# Substitutions in a minibinder for ribosomal protein uL6

The target is archaeal uL6, a protein of the large ribosomal subunit. Its binding site is a largely helical surface, bordered by strands and loops and rich in lysine and arginine.

Target sequence: MIPEQRLTKTLEIPEGVTVELNESLKVKGPNGEVNKNLNHPTVEIVVEENKVIVKPKKLTKKEKSLINTYVAHIKNMFKGVTEGFTYKLKVCSGHFPMSVSVEGDKLVVKNFLGEKVPRTAKLLPNVKVEVNGDDVVVTGADKEAVGQTAANIEQSTRITNRCKTRFQDGIWITEKAGKVM

The starting binder has 71 residues and two helices: DEEIIEIIERILRRLFRREMRLEDQLEVMYEDDDDDWDEEDYEIEERINRMLIIIEIIQIILRIILQRLQQ

The predicted pose of the binder on its target:
Amino acid sequence: MIPEQRLTKTLEIPEGVTVELNESLKVKGPNGEVNKNLNHPTVEIVVEENKVIVKPKKLTKKEKSLINTYVAHIKNMFKGVTEGFTYKLKVCSGHFPMSVSVEGDKLVVKNFLGEKVPRTAKLLPNVKVEVNGDDVVVTGADKEAVGQTAANIEQSTRITNRCKTRFQDGIWITEKAGKVM
Amino acid sequence: DEEIIEIIERILRRLFRREMRLEDQLEVMYEDDDDDWDEEDYEIEERINRMLIIIEIIQIILRIILQRLQQ
Repeated sequence: MIPEQRLTKTLEIPEGVTVELNESLKVKGPNGEVNKNLNHPTVEIVVEENKVIVKPKKLTKKEKSLINTYVAHIKNMFKGVTEGFTYKLKVCSGHFPMSVSVEGDKLVVKNFLGEKVPRTAKLLPNVKVEVNGDDVVVTGADKEAVGQTAANIEQSTRITNRCKTRFQDGIWITEKAGKVM
Repeated sequence: DEEIIEIIERILRRLFRREMRLEDQLEVMYEDDDDDWDEEDYEIEERINRMLIIIEIIQIILRIILQRLQQ
């Protein structure tokens, strides 16, 4: 049995960030706001003026795991509304130069390996996607939305399943939330 | 066959989201300098890493299947 004090996590609210807990956890800062439903019957979230406390109602391995997951979500919310999250992708063309553009809620890839039917990737709402030549930049406050949008773009040109190599034409993630791949 | 493709794509999206959440959970476990790791912590870490390996294998298989269906 794990002592309650070892399971309880406290997160300092960054300067310029406000946190409200009603039915869901709302975090607002200079770079926007993120709202997540983190309710669970055996994990309690308490919001104080300068900190967020995540504590168990039961002292089990399950709650230990859940608390770490919730801490990860809250840290990402803090970082998202202050710094934001950025994924970077690179357009890699060989013989067939591809044309990449944002059209409404999707990214469109034309002439991928000479294909006549364009490839498309769904762009999640509240995510900014910019295409500058061979560089594609995905930004936003919600890490999960940014990451999923970047993954959709990479998957739209899927011919191979080798994630970190650029041996073939495609659009490949080169940077995840500031971490160079 | 378009229905099967859609199902596989949905599964791949769910697996990616789960992968992200598991990786973020591990990052929290590694960044907490105040936590002394007990046996349960190592068991949780091993379970997460095993799940990440399984997710990767399933993603590879599904991408291969998806590629063959789209030919």

All structures here are computer models, and all effects on binding are calculated from them rather than measured. Each mutant is compared with its parent, the best design so far.

## p.Asp24Ser

In the binder's first helix, Asp24 hydrogen-bonds to target Asn76 and forms a salt bridge with target Lys143. Modeled with serine here, the mutant appears to bind less well. It has no reliable pose, probably because a short, neutral side chain cannot replace the carboxylate's interactions. Asp24 stays.

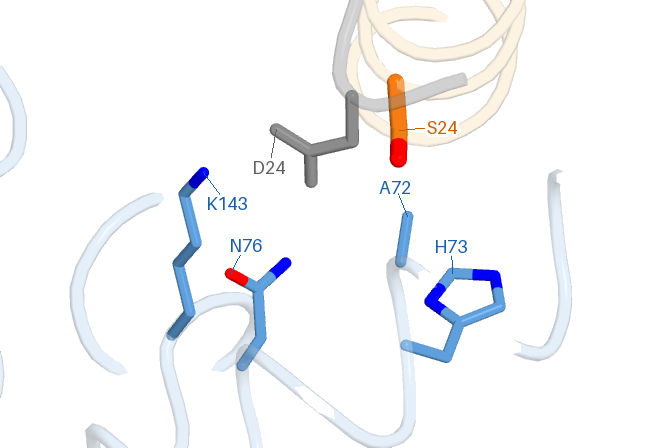
p.Asp24Ser, with the old side chain gray, the new one orange, and target Ala72, His73, Asn76 and Lys143 blue. Throughout, dashed lines are the polar contacts of just the one model drawn; the text follows the consensus of the predictions, so the two can differ.

## p.Ile44Asn

Ile44, in the binder's second helix, rests against target Lys61 and Lys64. If the binder acquires asparagine here, the complex is expected to be less stable. Its arrangement becomes uncertain, suggesting that the lysines' hydrocarbon stems prefer a nonpolar partner. Ile44 is kept.

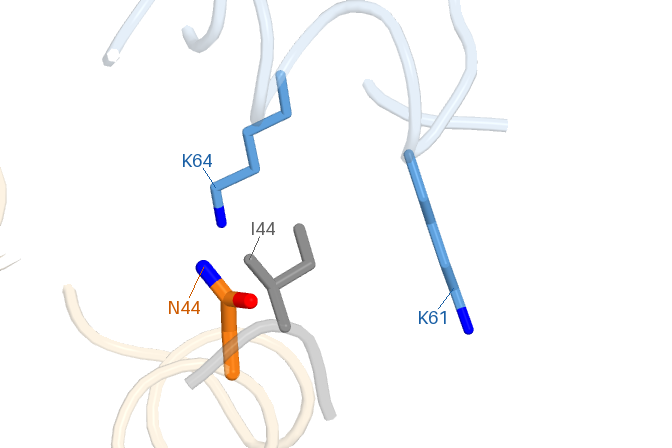
p.Ile44Asn beside target Lys61 and Lys64.

## p.Asp33Ala

Asp33 lies in the binder's loop and makes no lasting target contact. Predicted affinity with alanine turns out about the same. Alanine also finds no partner, which may explain the indifference, and the parent stands.

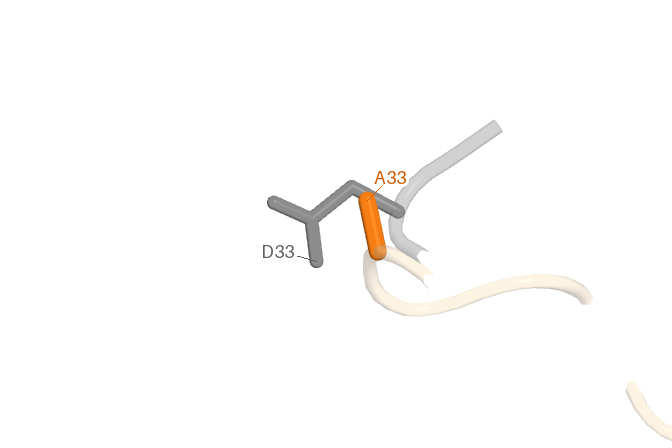
p.Asp33Ala, with no target residue near enough to draw.

## p.Arg13Glu

Arg13 of the binder's first helix, which lies against target Gln148, becomes glutamate. The predicted outcome is improved binding. Glu13 touches the same residue, so contacts alone do not explain the gain; the charge reversal may suit a generally basic site. This mutant becomes the parent.

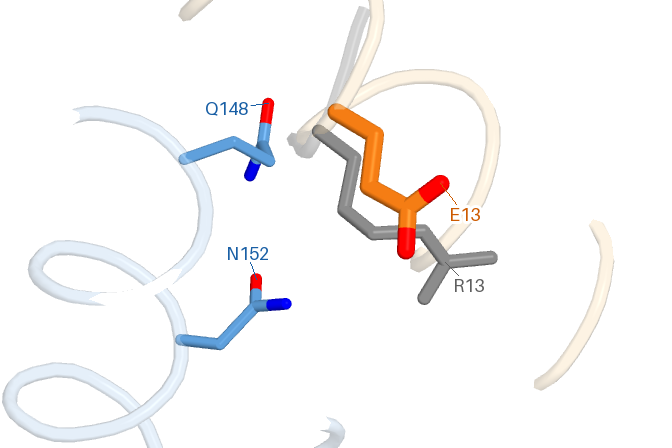
p.Arg13Glu near target Gln148 and Asn152.

## p.Glu27Phe

Glu27, in the binder's first helix, forms a salt bridge with target Lys179. Phenylalanine here is predicted to destabilize the complex greatly. No convincing bound arrangement emerges, and either the lost charge or the added aromatic bulk could be responsible. Glu27 remains.

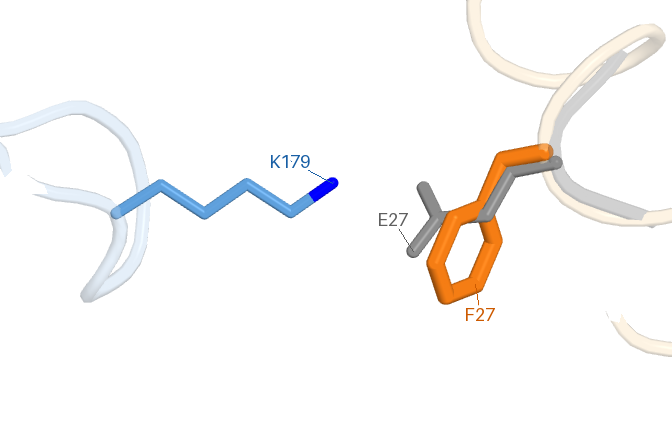
p.Glu27Phe superimposed on the parent's pose, beside target Lys179.

## p.Gln25Glu

Binder Gln25, also in the first helix, hydrogen-bonds to target Thr69 and to both side chain and backbone of Ser65, while touching Asn68. Glutamate is modeled in its place and appears to enhance binding. Glu25 loses the backbone bond but keeps the side-chain bonds and nestles against target Ser65 and Asn68. A carboxylate may accept stronger hydrogen bonds from these hydroxyls than an amide does. The substitution is carried forward.

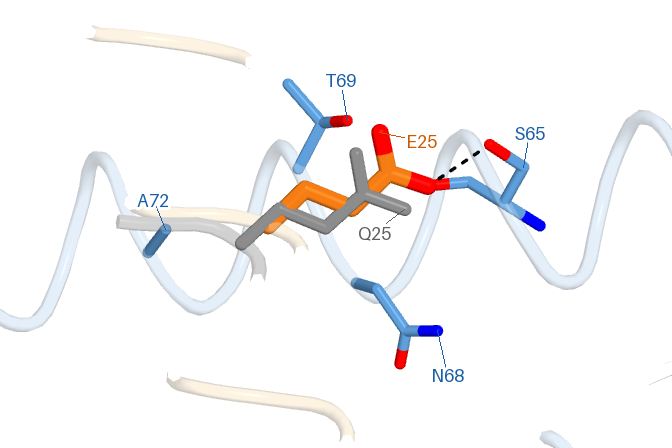
p.Gln25Glu among target Ser65, Asn68, Thr69 and Ala72.

## p.Phe16Val

Phe16 of the binder's first helix covers target Gly147, Gln148 and Ala151. With valine here, the complex is expected to be about as stable as before. Val16 no longer reaches the glycine but still meets the others, so a smaller nonpolar group seems sufficient. The parent is unchanged.

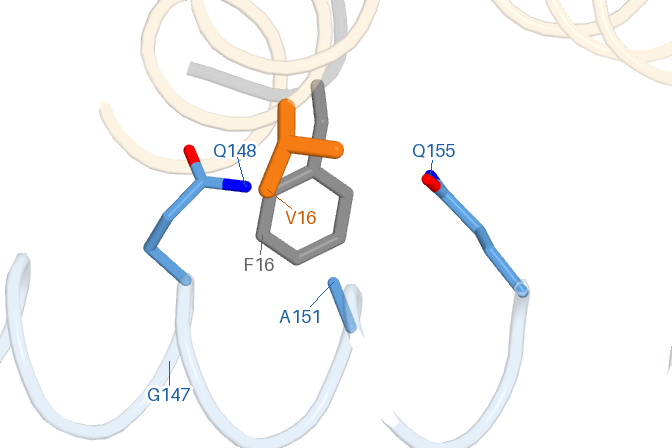
p.Phe16Val facing target Gly147, Gln148, Ala151 and Gln155.

## p.Arg17Tyr

The neighboring binder residue, Arg17, leans on target Glu144. Computed affinity with tyrosine turns out far lower. The mutant cannot be placed with confidence; perhaps a rigid aromatic ring fits poorly where a flexible chain lay. The substitution is dropped.

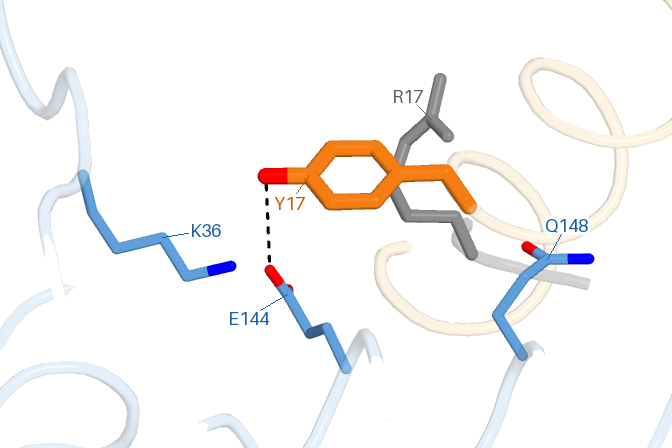
p.Arg17Tyr near target Lys36, Glu144 and Gln148.

## p.Ile44Glu

Binder Ile44, now touching target Lys61, Lys64 and Ser65, becomes glutamate. The predicted result is a steep decline in binding. Glu44 trades that packing for a hydrogen bond to target Ser65. Binder Glu25 also stops packing against that serine, and binder Asp38 loses its salt bridge to target Lys64. As with asparagine, the likely cause is lost nonpolar contact, which an acid cannot offset even beside lysines. Ile44 stays.

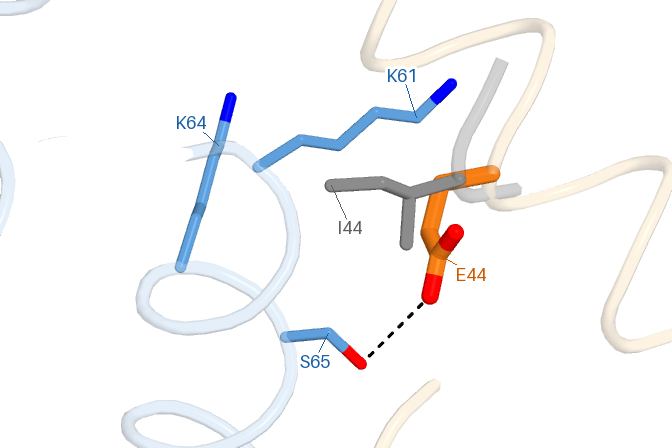
p.Ile44Glu beside target Lys61, Lys64 and Ser65.

## p.Glu27Lys

Lysine reverses the charge of binder Glu27, the salt-bridge partner of target Lys179. This leaves the complex's predicted stability essentially unchanged. Lys27 has no persistent partner, so the bridge seems dispensable, and phenylalanine's penalty more likely reflects its bulky, hydrophobic ring. The parent keeps Glu27.

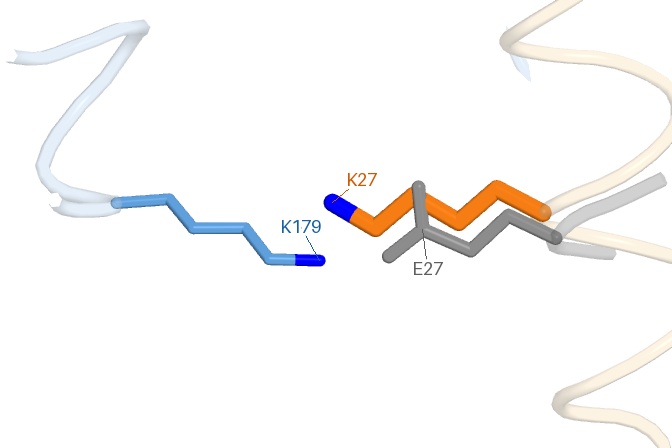
p.Glu27Lys near target Lys179.

## p.Asp41Asn

Asp41, in the binder's second helix, forms a salt bridge with target Lys64. Asparagine, when modeled, appears to leave binding largely unaffected. Asn41 hydrogen-bonds to that lysine, and binder Glu40 gains a salt bridge to it, which plausibly compensates. The substitution is not adopted.

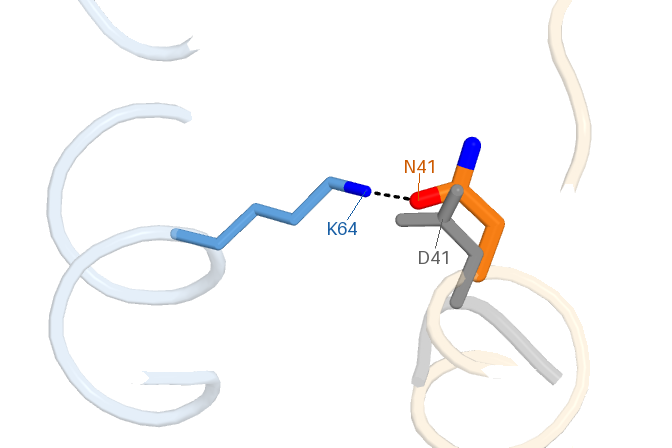
p.Asp41Asn beside target Lys64.

## p.Glu40Asp

Glu40, early in the binder's second helix, rests on target Lys61. Once it is shortened to aspartate, the complex is expected to be more stable. Asp40 meets the same lysine and carries the same charge, so the contacts leave the gain unexplained. This mutant is the new parent.

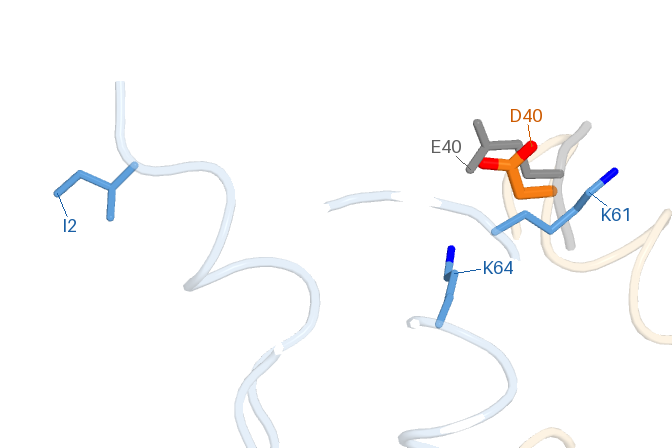
p.Glu40Asp with target Ile2, Lys61 and Lys64.

## p.Ile11Met/p.Phe16Val/p.Arg17Leu

In the binder's first helix, Ile11 has no regular target partner, Phe16 covers target Gly147, Gln148 and Ala151, and Arg17 touches target Glu144. Predicted affinity following the three substitutions turns out higher.

Met11 remains unengaged, Val16 meets target Gln148 and Ala151, and Leu17 keeps the contact with target Glu144. Valine alone made little difference in an earlier parent, and leucine may fit where tyrosine did not, but no single substitution can be credited. All three are carried forward.

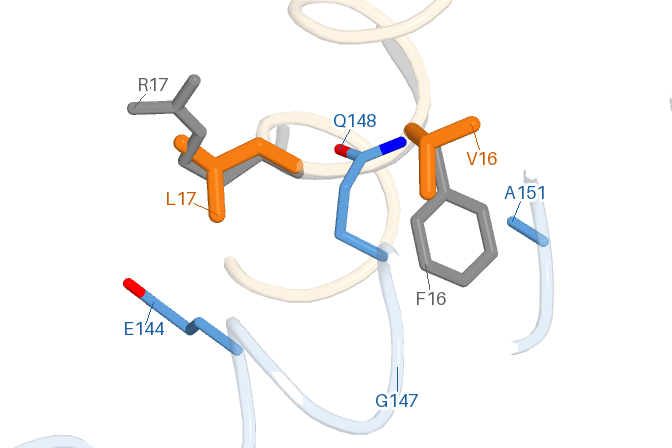
p.Phe16Val/p.Arg17Leu facing target Glu144, Gly147, Gln148 and Ala151.

## p.Gln67Phe

Gln67, late in the binder's second helix, lies against target Thr160 and is changed to phenylalanine. The computed outcome for binding is little change. Phe67 touches the same loop residue, suggesting an undemanding contact. The parent stands.

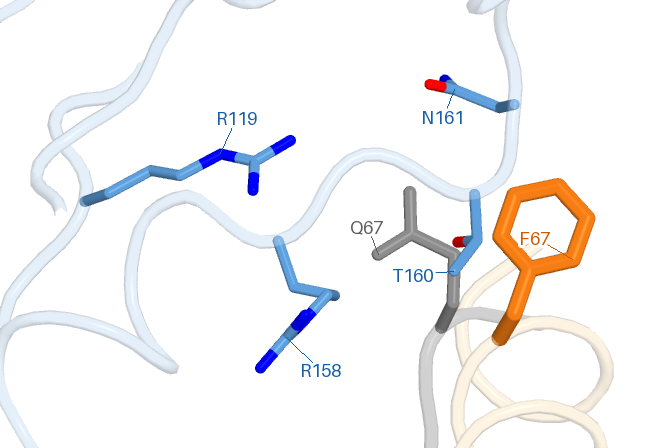
p.Gln67Phe near target Arg119, Arg158, Thr160 and Asn161.

## p.Arg63Gln

A turn earlier, binder Arg63 touches and hydrogen-bonds to target Gln155, and presses against the like-charged target Arg158. Glutamine here leaves the modeled complex about equally stable. Gln63 keeps only the arginine contact, so relief of repulsion may balance the lost interactions. Arg63 is retained.

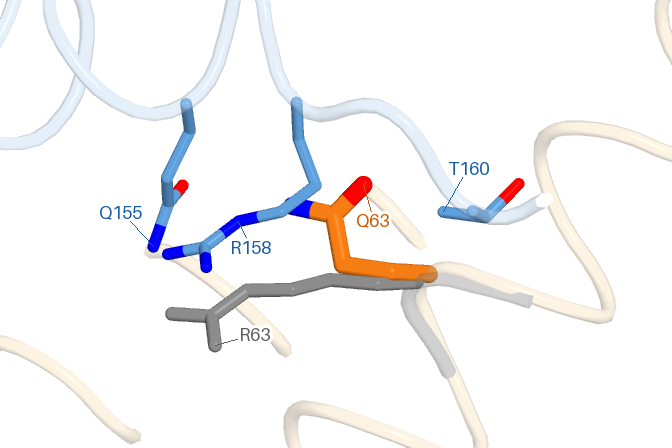
p.Arg63Gln beside target Gln155, Arg158 and Thr160.

## p.Glu9Lys/p.Asp36Tyr/p.Gln67Phe

In this parent, first-helix Glu9 and loop residue Asp36 lack consistent target contacts, while Gln67 touches target Thr160. Modeled together, the substitutions appear to have little effect on binding. Lys9 and Tyr36 stay unengaged and Phe67 meets the same threonine, so the interface probably changes little. None is adopted.

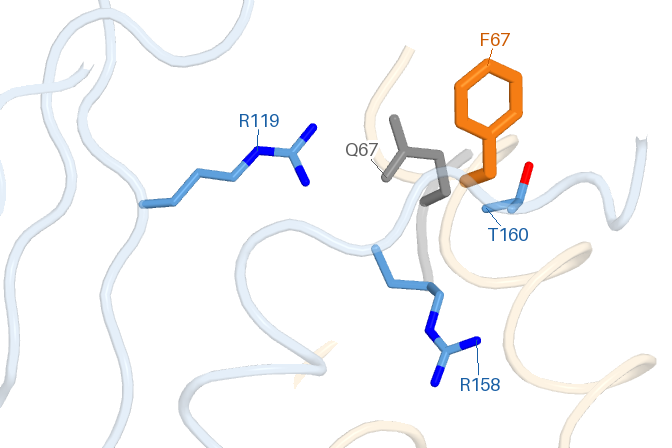
p.Gln67Phe with target Arg119, Arg158 and Thr160.

## The resulting binder and the target's preferences

The best design carries p.Ile11Met/p.Arg13Glu/p.Phe16Val/p.Arg17Leu/p.Gln25Glu/p.Glu40Asp. It is predicted to bind far better than the starting binder, with a confidently modeled interface.

Its sequence: DEEIIEIIERMLERLVLREMRLEDELEVMYEDDDDDWDEDDYEIEERINRMLIIIEIIQIILRIILQRLQQ

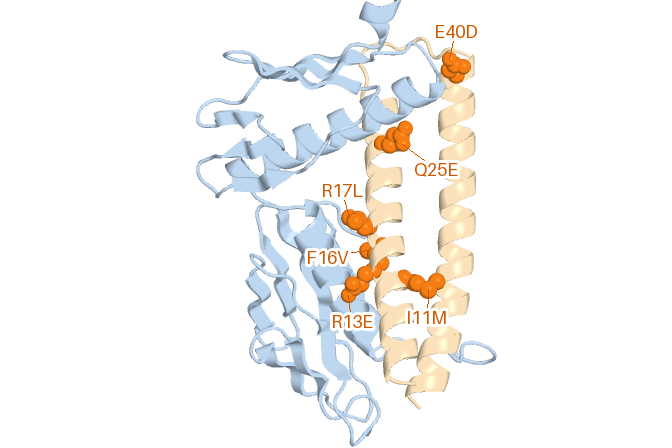
The whole complex, with the target pale blue, the binder pale orange and the substituted side chains as orange spheres.

The predictions favor nonpolar packing surrounded by well-placed acids. In the binder's first helix, they favor Asp24 toward target Asn76 and Lys143, Glu25 toward the hydroxyls of target Ser65 and Thr69, and Glu13 beside target Gln148. Aliphatic side chains at binder positions 16 and 17 suit the target helix from Glu144 to Ala151, although their benefit appears only in combination with Met11. Binder Met20, Arg21, Val28 and Met29 also line the interface but are untested.

In the second helix, the predictions favor nonpolar Ile44 against target Lys61 and Lys64, with acids nearby and aspartate over glutamate at binder position 40.

They disfavor serine at binder position 24, polar or acidic replacements at 44, and the aromatic rings tried at 17 and 27. Binder positions 9, 33, 36, 41, 63 and 67 tolerate the substitutions tried, and the salt bridge to target Lys179 appears optional: a contact visible in a model need not contribute much to predicted binding.